Interviewer: How does a binder grip a mostly helical surface where lysines and glutamates, which prefer water, lie beside leucines and aromatic rings, which prefer cover? That is the problem posed by this DUF5062 family protein from Photobacterium damselae.

The target sequence is: MNKMKNEAKLIKKALELGFSYAKQQGYGDLDKSVPANYRVEIIYRMLVECKQITPLAVDQEDSIHMKHKLAIWISRLLPPEHELLQ

The starting nanobody is: DVQLVESGGGLVQAGGSLRLSCAASGFTFSYSTMYWGRQAPGKGREWVSDIGYDGSSIYYASSVKGRFTISRDNAKNTLYLQMNNLKPEDTALYYCVKLMHVTAGRADAVWGQGTQVTVSS

Structure prediction before any mutation:
């Protein structure tokens, strides 16, 4: 697994957009009061359920791979010239 | 119906300032990540700045960083762009953009009609 440039910052932006999307889908206020690793998993599972990303293989379903999957997801949605993609 | 209505554009001298507004309706603005884009004559659309749904997670294009400030007022369903020290190269049609709009299971961006900014030298 090859980590992306700015991956930590991309994950942070992905959580922000993921919570925005979750609110729009009626999942309620799953916000910053939940610890970071749980926020990653909540957003990952919501995005899989809403068919926005494909699920990880069962033996790869851990925090590191979930974070990477979210970083890939946000990188496809941001403008290519975005500060985080340079 | 999602509506994004930009205003505040106009003709301004180089070094001047403008404040753009975007009135949003037809969706829950406070749930939505927003951004400003622009399109100069004969060029493609360019990202300018974005802001998270709660007013955090702010980023800028390198060409405008330090001169432009994005903000939002969720109580008024309004997105803002304060543009200071304007340059002729900032001349463009400026668009308000809702990121991650979902229609019939699709997620996409929604663009407003734009407000024209013209900076004379």
């Amino acid at each position: 697994m090859n980590k992306m440039k700015n991956e930590a910052k991309l994950i942070k932006k992905a959580l922000e957009l993921g919570f925005s999307y979750a609110k729009q889908q009626g999942y309620g206020d799953l916000d910053k009061s939940v610890p970071a690793n749980y926020r990653v998993e909540i957003i990952y599972r919501m995005l899989v359920e809403c068919k926005q990303i494909t699920p990880l293989a069962v033996d790869q379903e851990d925090s590191i791979h979930m974070k990477h999957k979210l970083a890939i997801w946000i990188s496809r949605l941001l403008p290519p010239e975005h500060e985080l993609l340079q | 119906d999602v509506q994004l209505v930009e205003s505040g554009g106009g003709l301004v001298q180089a070094g001047g300032s403008l404040r753009l507004s975007c009135a949003a309706s037809g969706f829950t603005f406070s749930y939505s990540t927003m951004y400003w884009g622009r399109q100069a004559p004969g060029k493609g659309r360019e990202w300018v700045s974005d802001i998270g749904y709660d007013g955090s997670s702010i980023y800028y294009a390198s060409s405008v960083k330090g001169r432009f400030t994005i903000s939002r007022d969720n109580a008024k369903n309004t997105l803002y762009l304060q543009m200071n020290n304007l340059k002729p190269e900032d001349t463009a049609l400026y668009y308000c953009v809702k990121l991650m709009h979902v229609t019939a299971g699709r997620a996409d961006a929604v663009w407003g009609q734009g407000t024209q900014v013209t900076v004379s030298s």

Designer: All structures and binding effects here are computed rather than measured. Numbering runs sequentially along each chain, without an antibody scheme. At the start, the binder's CDR1 and CDR2 loops meet target K13, E16, S20 and K23, while CDR3 lies against target L17, Y21, W73 and L77. The framework reaches the target's P79 to L84 stretch. Each candidate is made from the current lead, initially this starting design.

Interviewer: What does Y53→T do?

Designer: It is predicted to bind far worse. In CDR2, Y53 rests against target E16, F19, S20 and K23, with a backbone hydrogen bond to E16. Threonine is probably too short to span that surface, though the candidate has no reliable pose to confirm this.

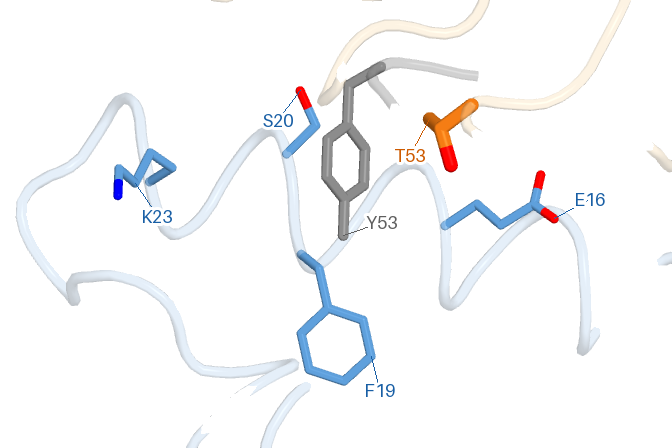
Y53→T is shown with the old side chain gray, the new one orange, and target E16, F19, S20 and K23 blue. Each close-up shows one of several predicted models, with close polar atoms joined by dashes; the text counts only contacts that most of the models share.

Interviewer: And Y31→Q, in CDR1?

Designer: The calculation disfavors it. Y31 lies against target K23 and Q24 and makes a backbone hydrogen bond to S20. Glutamine's placement is uncertain, but a flexible amide may cover those long side chains less well than a flat ring.

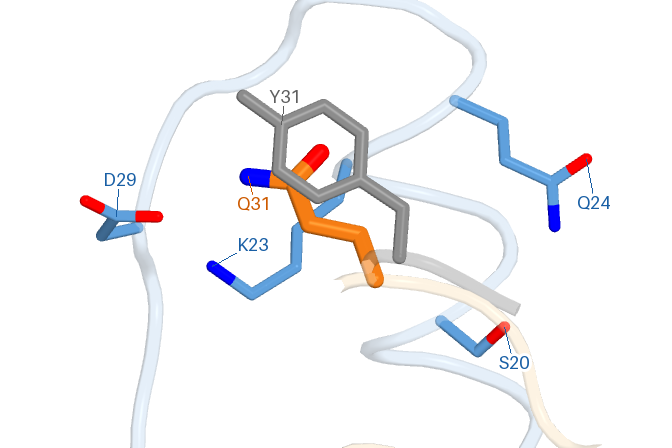
Y31→Q is overlaid on the earlier pose, near target S20, K23, Q24 and D29.

Interviewer: What about G52→R?

Designer: That is expected to be a much weaker binder. This CDR2 glycine only grazes target K13 and E16. Arginine could in principle pair with the glutamate, but no dependable arrangement emerges, perhaps because there is too little room.

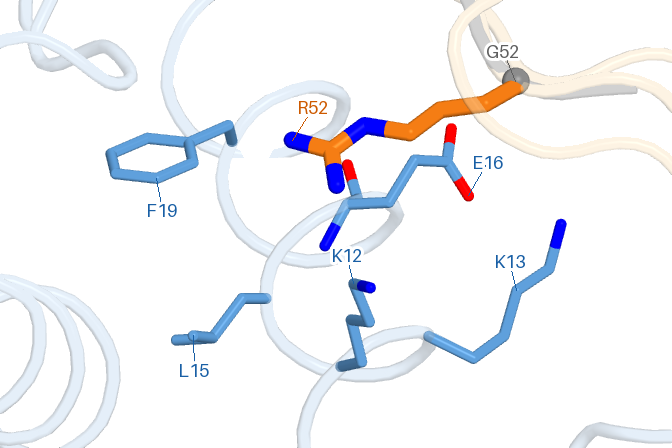
G52→R is overlaid on the earlier pose, near target K12, K13, E16 and F19.

Interviewer: How does Y31→G fare?

Designer: It is predicted to bind far more weakly. Glycine removes the entire side chain that covers target K23 and Q24, and may also loosen the loop. Both explanations are inferences, since the complex is poorly defined.

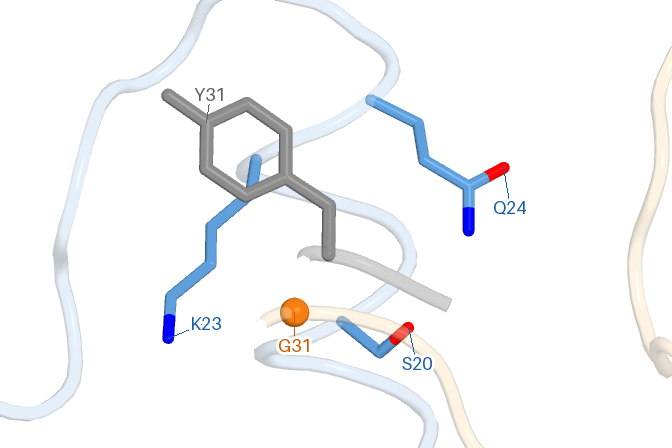
Y31→G appears beside target S20, K23 and Q24.

Interviewer: And Y31→F?

Designer: Predicted binding is about the same, and the current lead stays. Phenylalanine keeps the contacts with target S20, K23 and Q24, suggesting that the ring matters more than the hydroxyl. Binder T33, S57 and L99 lose some contact elsewhere, with no evident net cost.

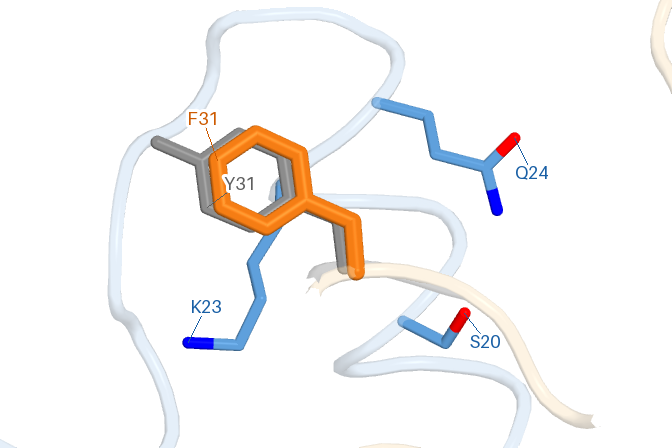
Y31→F is drawn with target S20, K23 and Q24.

Interviewer: What happens with T33→Q/A107→L?

Designer: The pair is strongly disfavored by the calculation. T33, in CDR1, hydrogen bonds to target E16 and nestles against L17, while A107, in CDR3, scarcely reaches target Q52. Glutamine might disrupt threonine's close fit, but without a trustworthy pose or separate variants, neither change can take the blame.

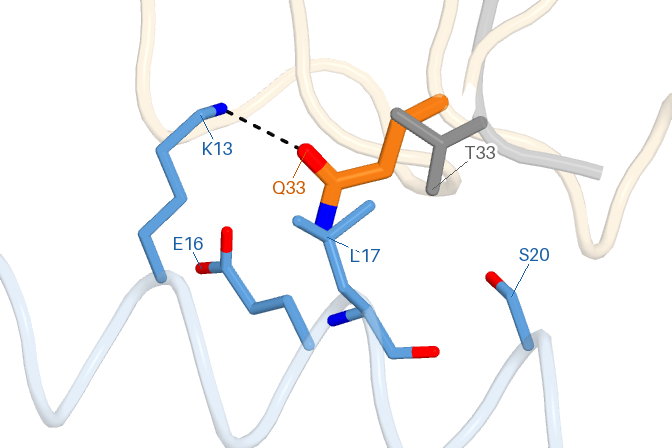
T33→Q is shown among target K13, E16, L17 and S20.

Interviewer: And Y53→H/M100→L?

Designer: This candidate is predicted to bind worse, and its geometry is unsettled. It shrinks the ring at binder position 53 and replaces a CDR3 methionine that touches target L17, Y21, W73 and L77. Either change could cost packing.

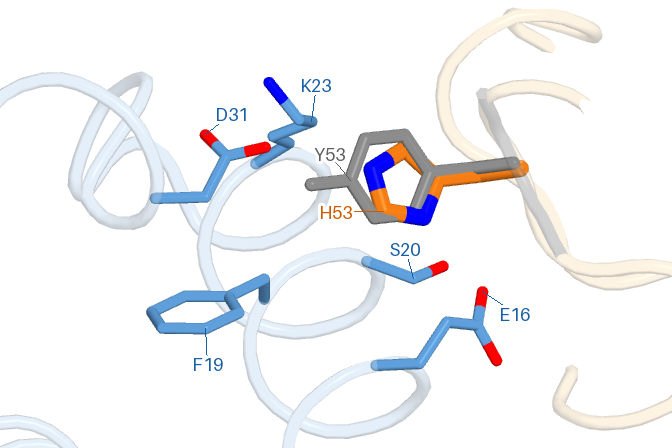
Y53→H appears with target E16, F19, S20, K23 and D31.

Interviewer: What of Y31→D/G52→R?

Designer: A much weaker binder is expected, with no credible placement. Aspartate gives up the ring against target K23 and Q24. However, G52→R is already strongly disfavored alone, so this says little about aspartate itself.

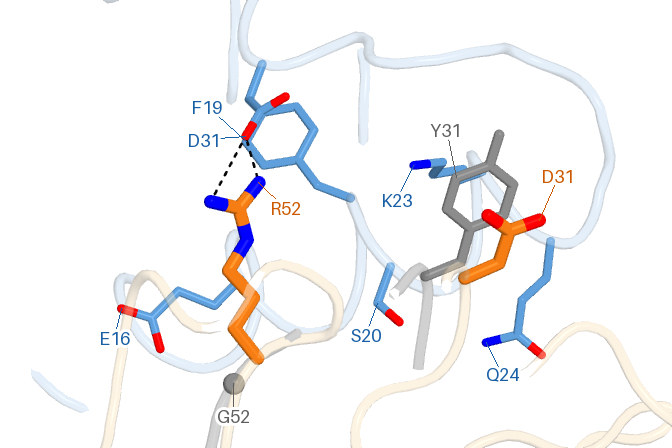
Y31→D/G52→R is drawn near target E16, F19, S20, K23 and Q24.

Interviewer: How about Y31→T?

Designer: It is predicted to bind more weakly. The new contacts cannot be assigned, but a short, branched side chain plausibly covers less of target K23 and Q24 than tyrosine or phenylalanine does.

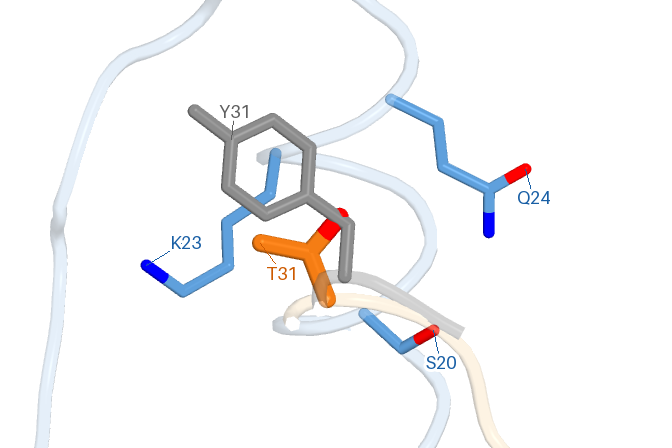
Y31→T is overlaid on the earlier pose, beside target S20, K23 and Q24.

Interviewer: What does I51→W do?

Designer: The calculation disfavors it heavily and yields no convincing pose. I51, in CDR2, has no persistent contact with the target, so contacts don't explain this. A bulky tryptophan might disturb the nanobody's own packing.

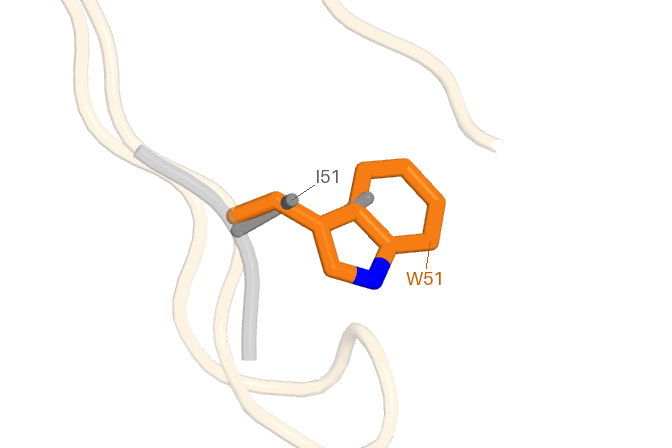
I51→W is shown with no target residue close enough to draw.

Interviewer: And S32→T?

Designer: Predicted binding is worse. This CDR1 serine only brushes target S20 and Q24, and threonine's position is unclear. The added methyl group may crowd the loop, but the contacts offer no firm explanation.

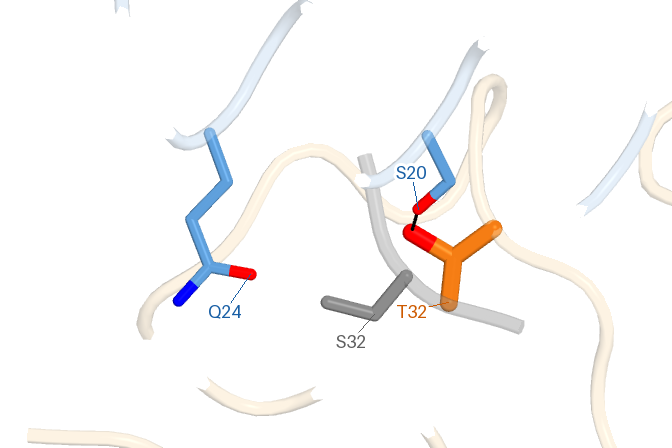
S32→T appears near target S20 and Q24.

Interviewer: What about L99→W, in CDR3?

Designer: The modelled interface improves greatly. Leucine touches target L17, whereas tryptophan keeps that contact and also reaches L78. Its broad ring probably buries more nonpolar surface, outweighing the lost packing between binder S57 and target E16. This candidate becomes the current lead.

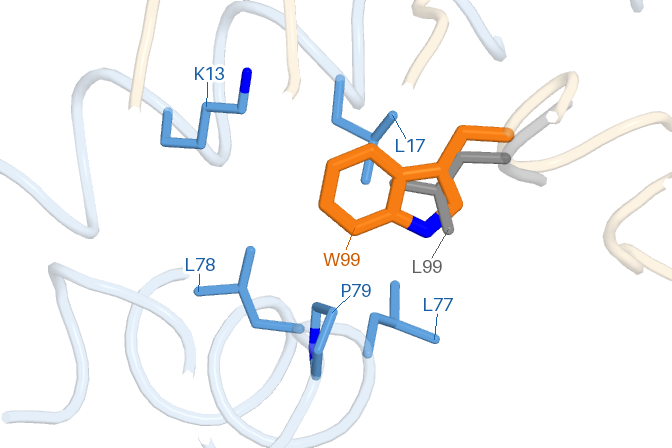
L99→W is shown among target K13, L17, L77, L78 and P79.

Interviewer: How does A107→M fare?

Designer: It is predicted to bind more tightly. Where alanine hardly meets target Q52, methionine settles against Y21, Q52, W73 and L77. A long, flexible, nonpolar chain seems suited to this largely hydrophobic patch. M107 joins W99 in the current lead.

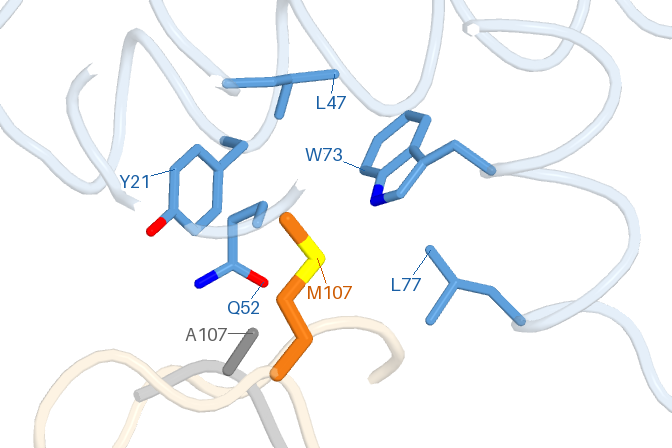
A107→M is drawn with target Y21, L47, Q52, W73 and L77.

Interviewer: And S57→E/V102→F?

Designer: The calculation favors the pair. In CDR2, E57 loses serine's side-chain hydrogen bond to target K13, keeps the backbone one, and lies against K12 and E16. In CDR3, F102 extends valine's contact with target Y21 to Q24 and Q25. Broader coverage may explain the gain, though neither change is isolated. Both are carried forward.

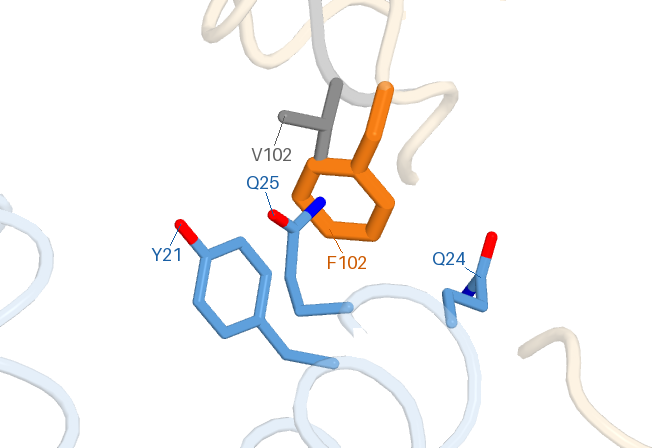
V102→F appears beside target Y21, Q24 and Q25.

Interviewer: What happens with Y31→L/E57→Y?

Designer: The modelled interface deteriorates sharply. L31 retains the contacts with target S20 and K23, and Y57 those with target K12, K13 and E16. Elsewhere, binder Y53 loses a hydrogen bond to target D31 that is present in the current lead. That may contribute, but the contacts don't readily explain so large a drop or show which change causes it.

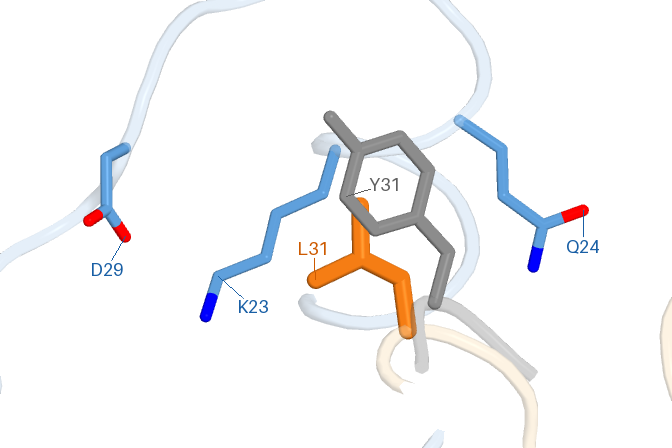
Y31→L is shown near target K23, Q24 and D29.

Interviewer: And S56→R?

Designer: It is expected to be a weaker binder. The CDR2 serine skims target E16, and arginine finds no lasting partner. Binder E57 gains a salt bridge to target K12 but loses its backbone hydrogen bond to K13, while binder T33 loses packing against target E16. The cost may therefore come from shifted neighbors.

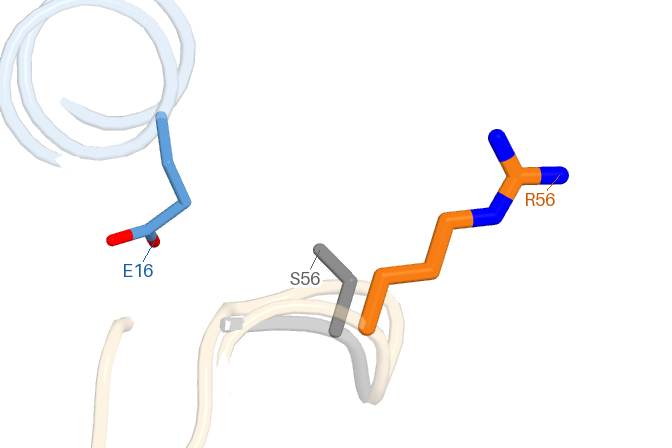
S56→R is drawn beside target E16.

Interviewer: What does Y53→N do?

Designer: It is predicted to bind much worse. Asparagine holds on to target E16 but gives up F19, S20, K23 and D31. Other contacts rearrange, and gains such as a salt bridge from binder E57 to target K12 do not compensate. As with threonine here, the likely problem is losing the large ring.

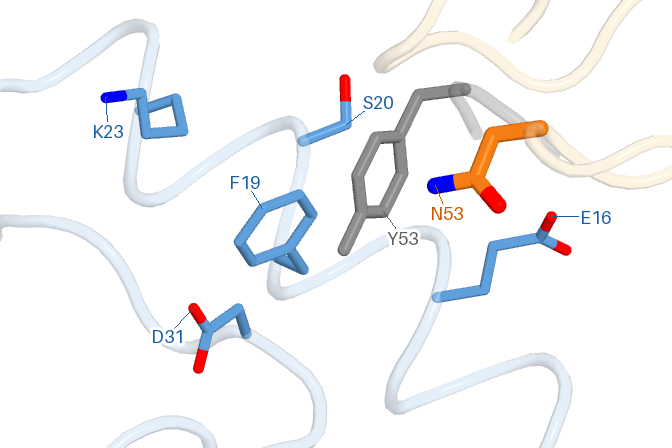
Y53→N appears with target E16, F19, S20, K23 and D31.

Interviewer: Which design ranks highest overall?

Designer: The one carrying S57→E/L99→W/V102→F/A107→M. It is predicted to bind far better than the start, and its interface is modelled with confidence.

Its sequence is: DVQLVESGGGLVQAGGSLRLSCAASGFTFSYSTMYWGRQAPGKGREWVSDIGYDGSEIYYASSVKGRFTISRDNAKNTLYLQMNNLKPEDTALYYCVKWMHFTAGRMDAVWGQGTQVTVSS

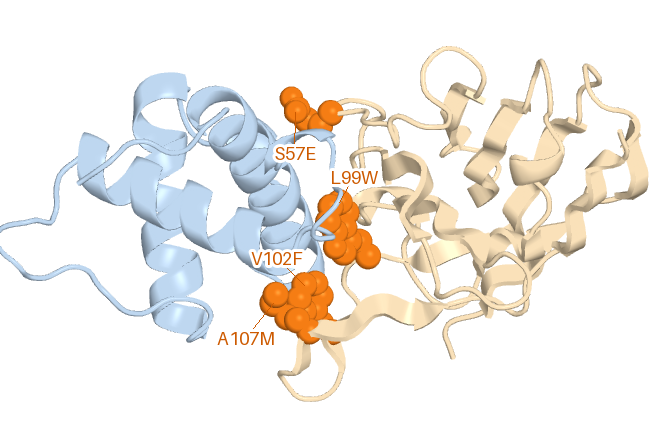
The whole complex shows the target pale blue, the binder pale orange, and side chains differing from the start as orange spheres.

Interviewer: So what does this target want from a binder?

Designer: The predictions favor large nonpolar side chains in CDR3. In this design, W99 lies against target K13 and L78, M100 against L17 and Y21, F102 against Y21, Q24 and Q25, and M107 against Y21 and Q52. The evidence is clearest for W99 and M107, since F102 is favored only in a pair with E57.

They also favor aromatic rings along the target's E16 to Q24 stretch: tyrosine at binder position 53, and tyrosine or phenylalanine at 31. Even charged residues have carbon stems that a ring can cover.

Polar partners complete the modelled interface. Binder T33 hydrogen bonds to target E16, binder D50 and K65 form salt bridges with target K13 and E83 respectively, and binder K98 hydrogen bonds to target Q24. Alongside them, binder W47 and Y59 cover the region around target H82. None of these positions is tested alone.

The predictions argue against shrinking the rings at binder positions 31 and 53, and against adding bulk at S32, I51, G52 or S56. Extra size appears to help where it reaches more target surface, especially around the hydrophobic patch facing CDR3.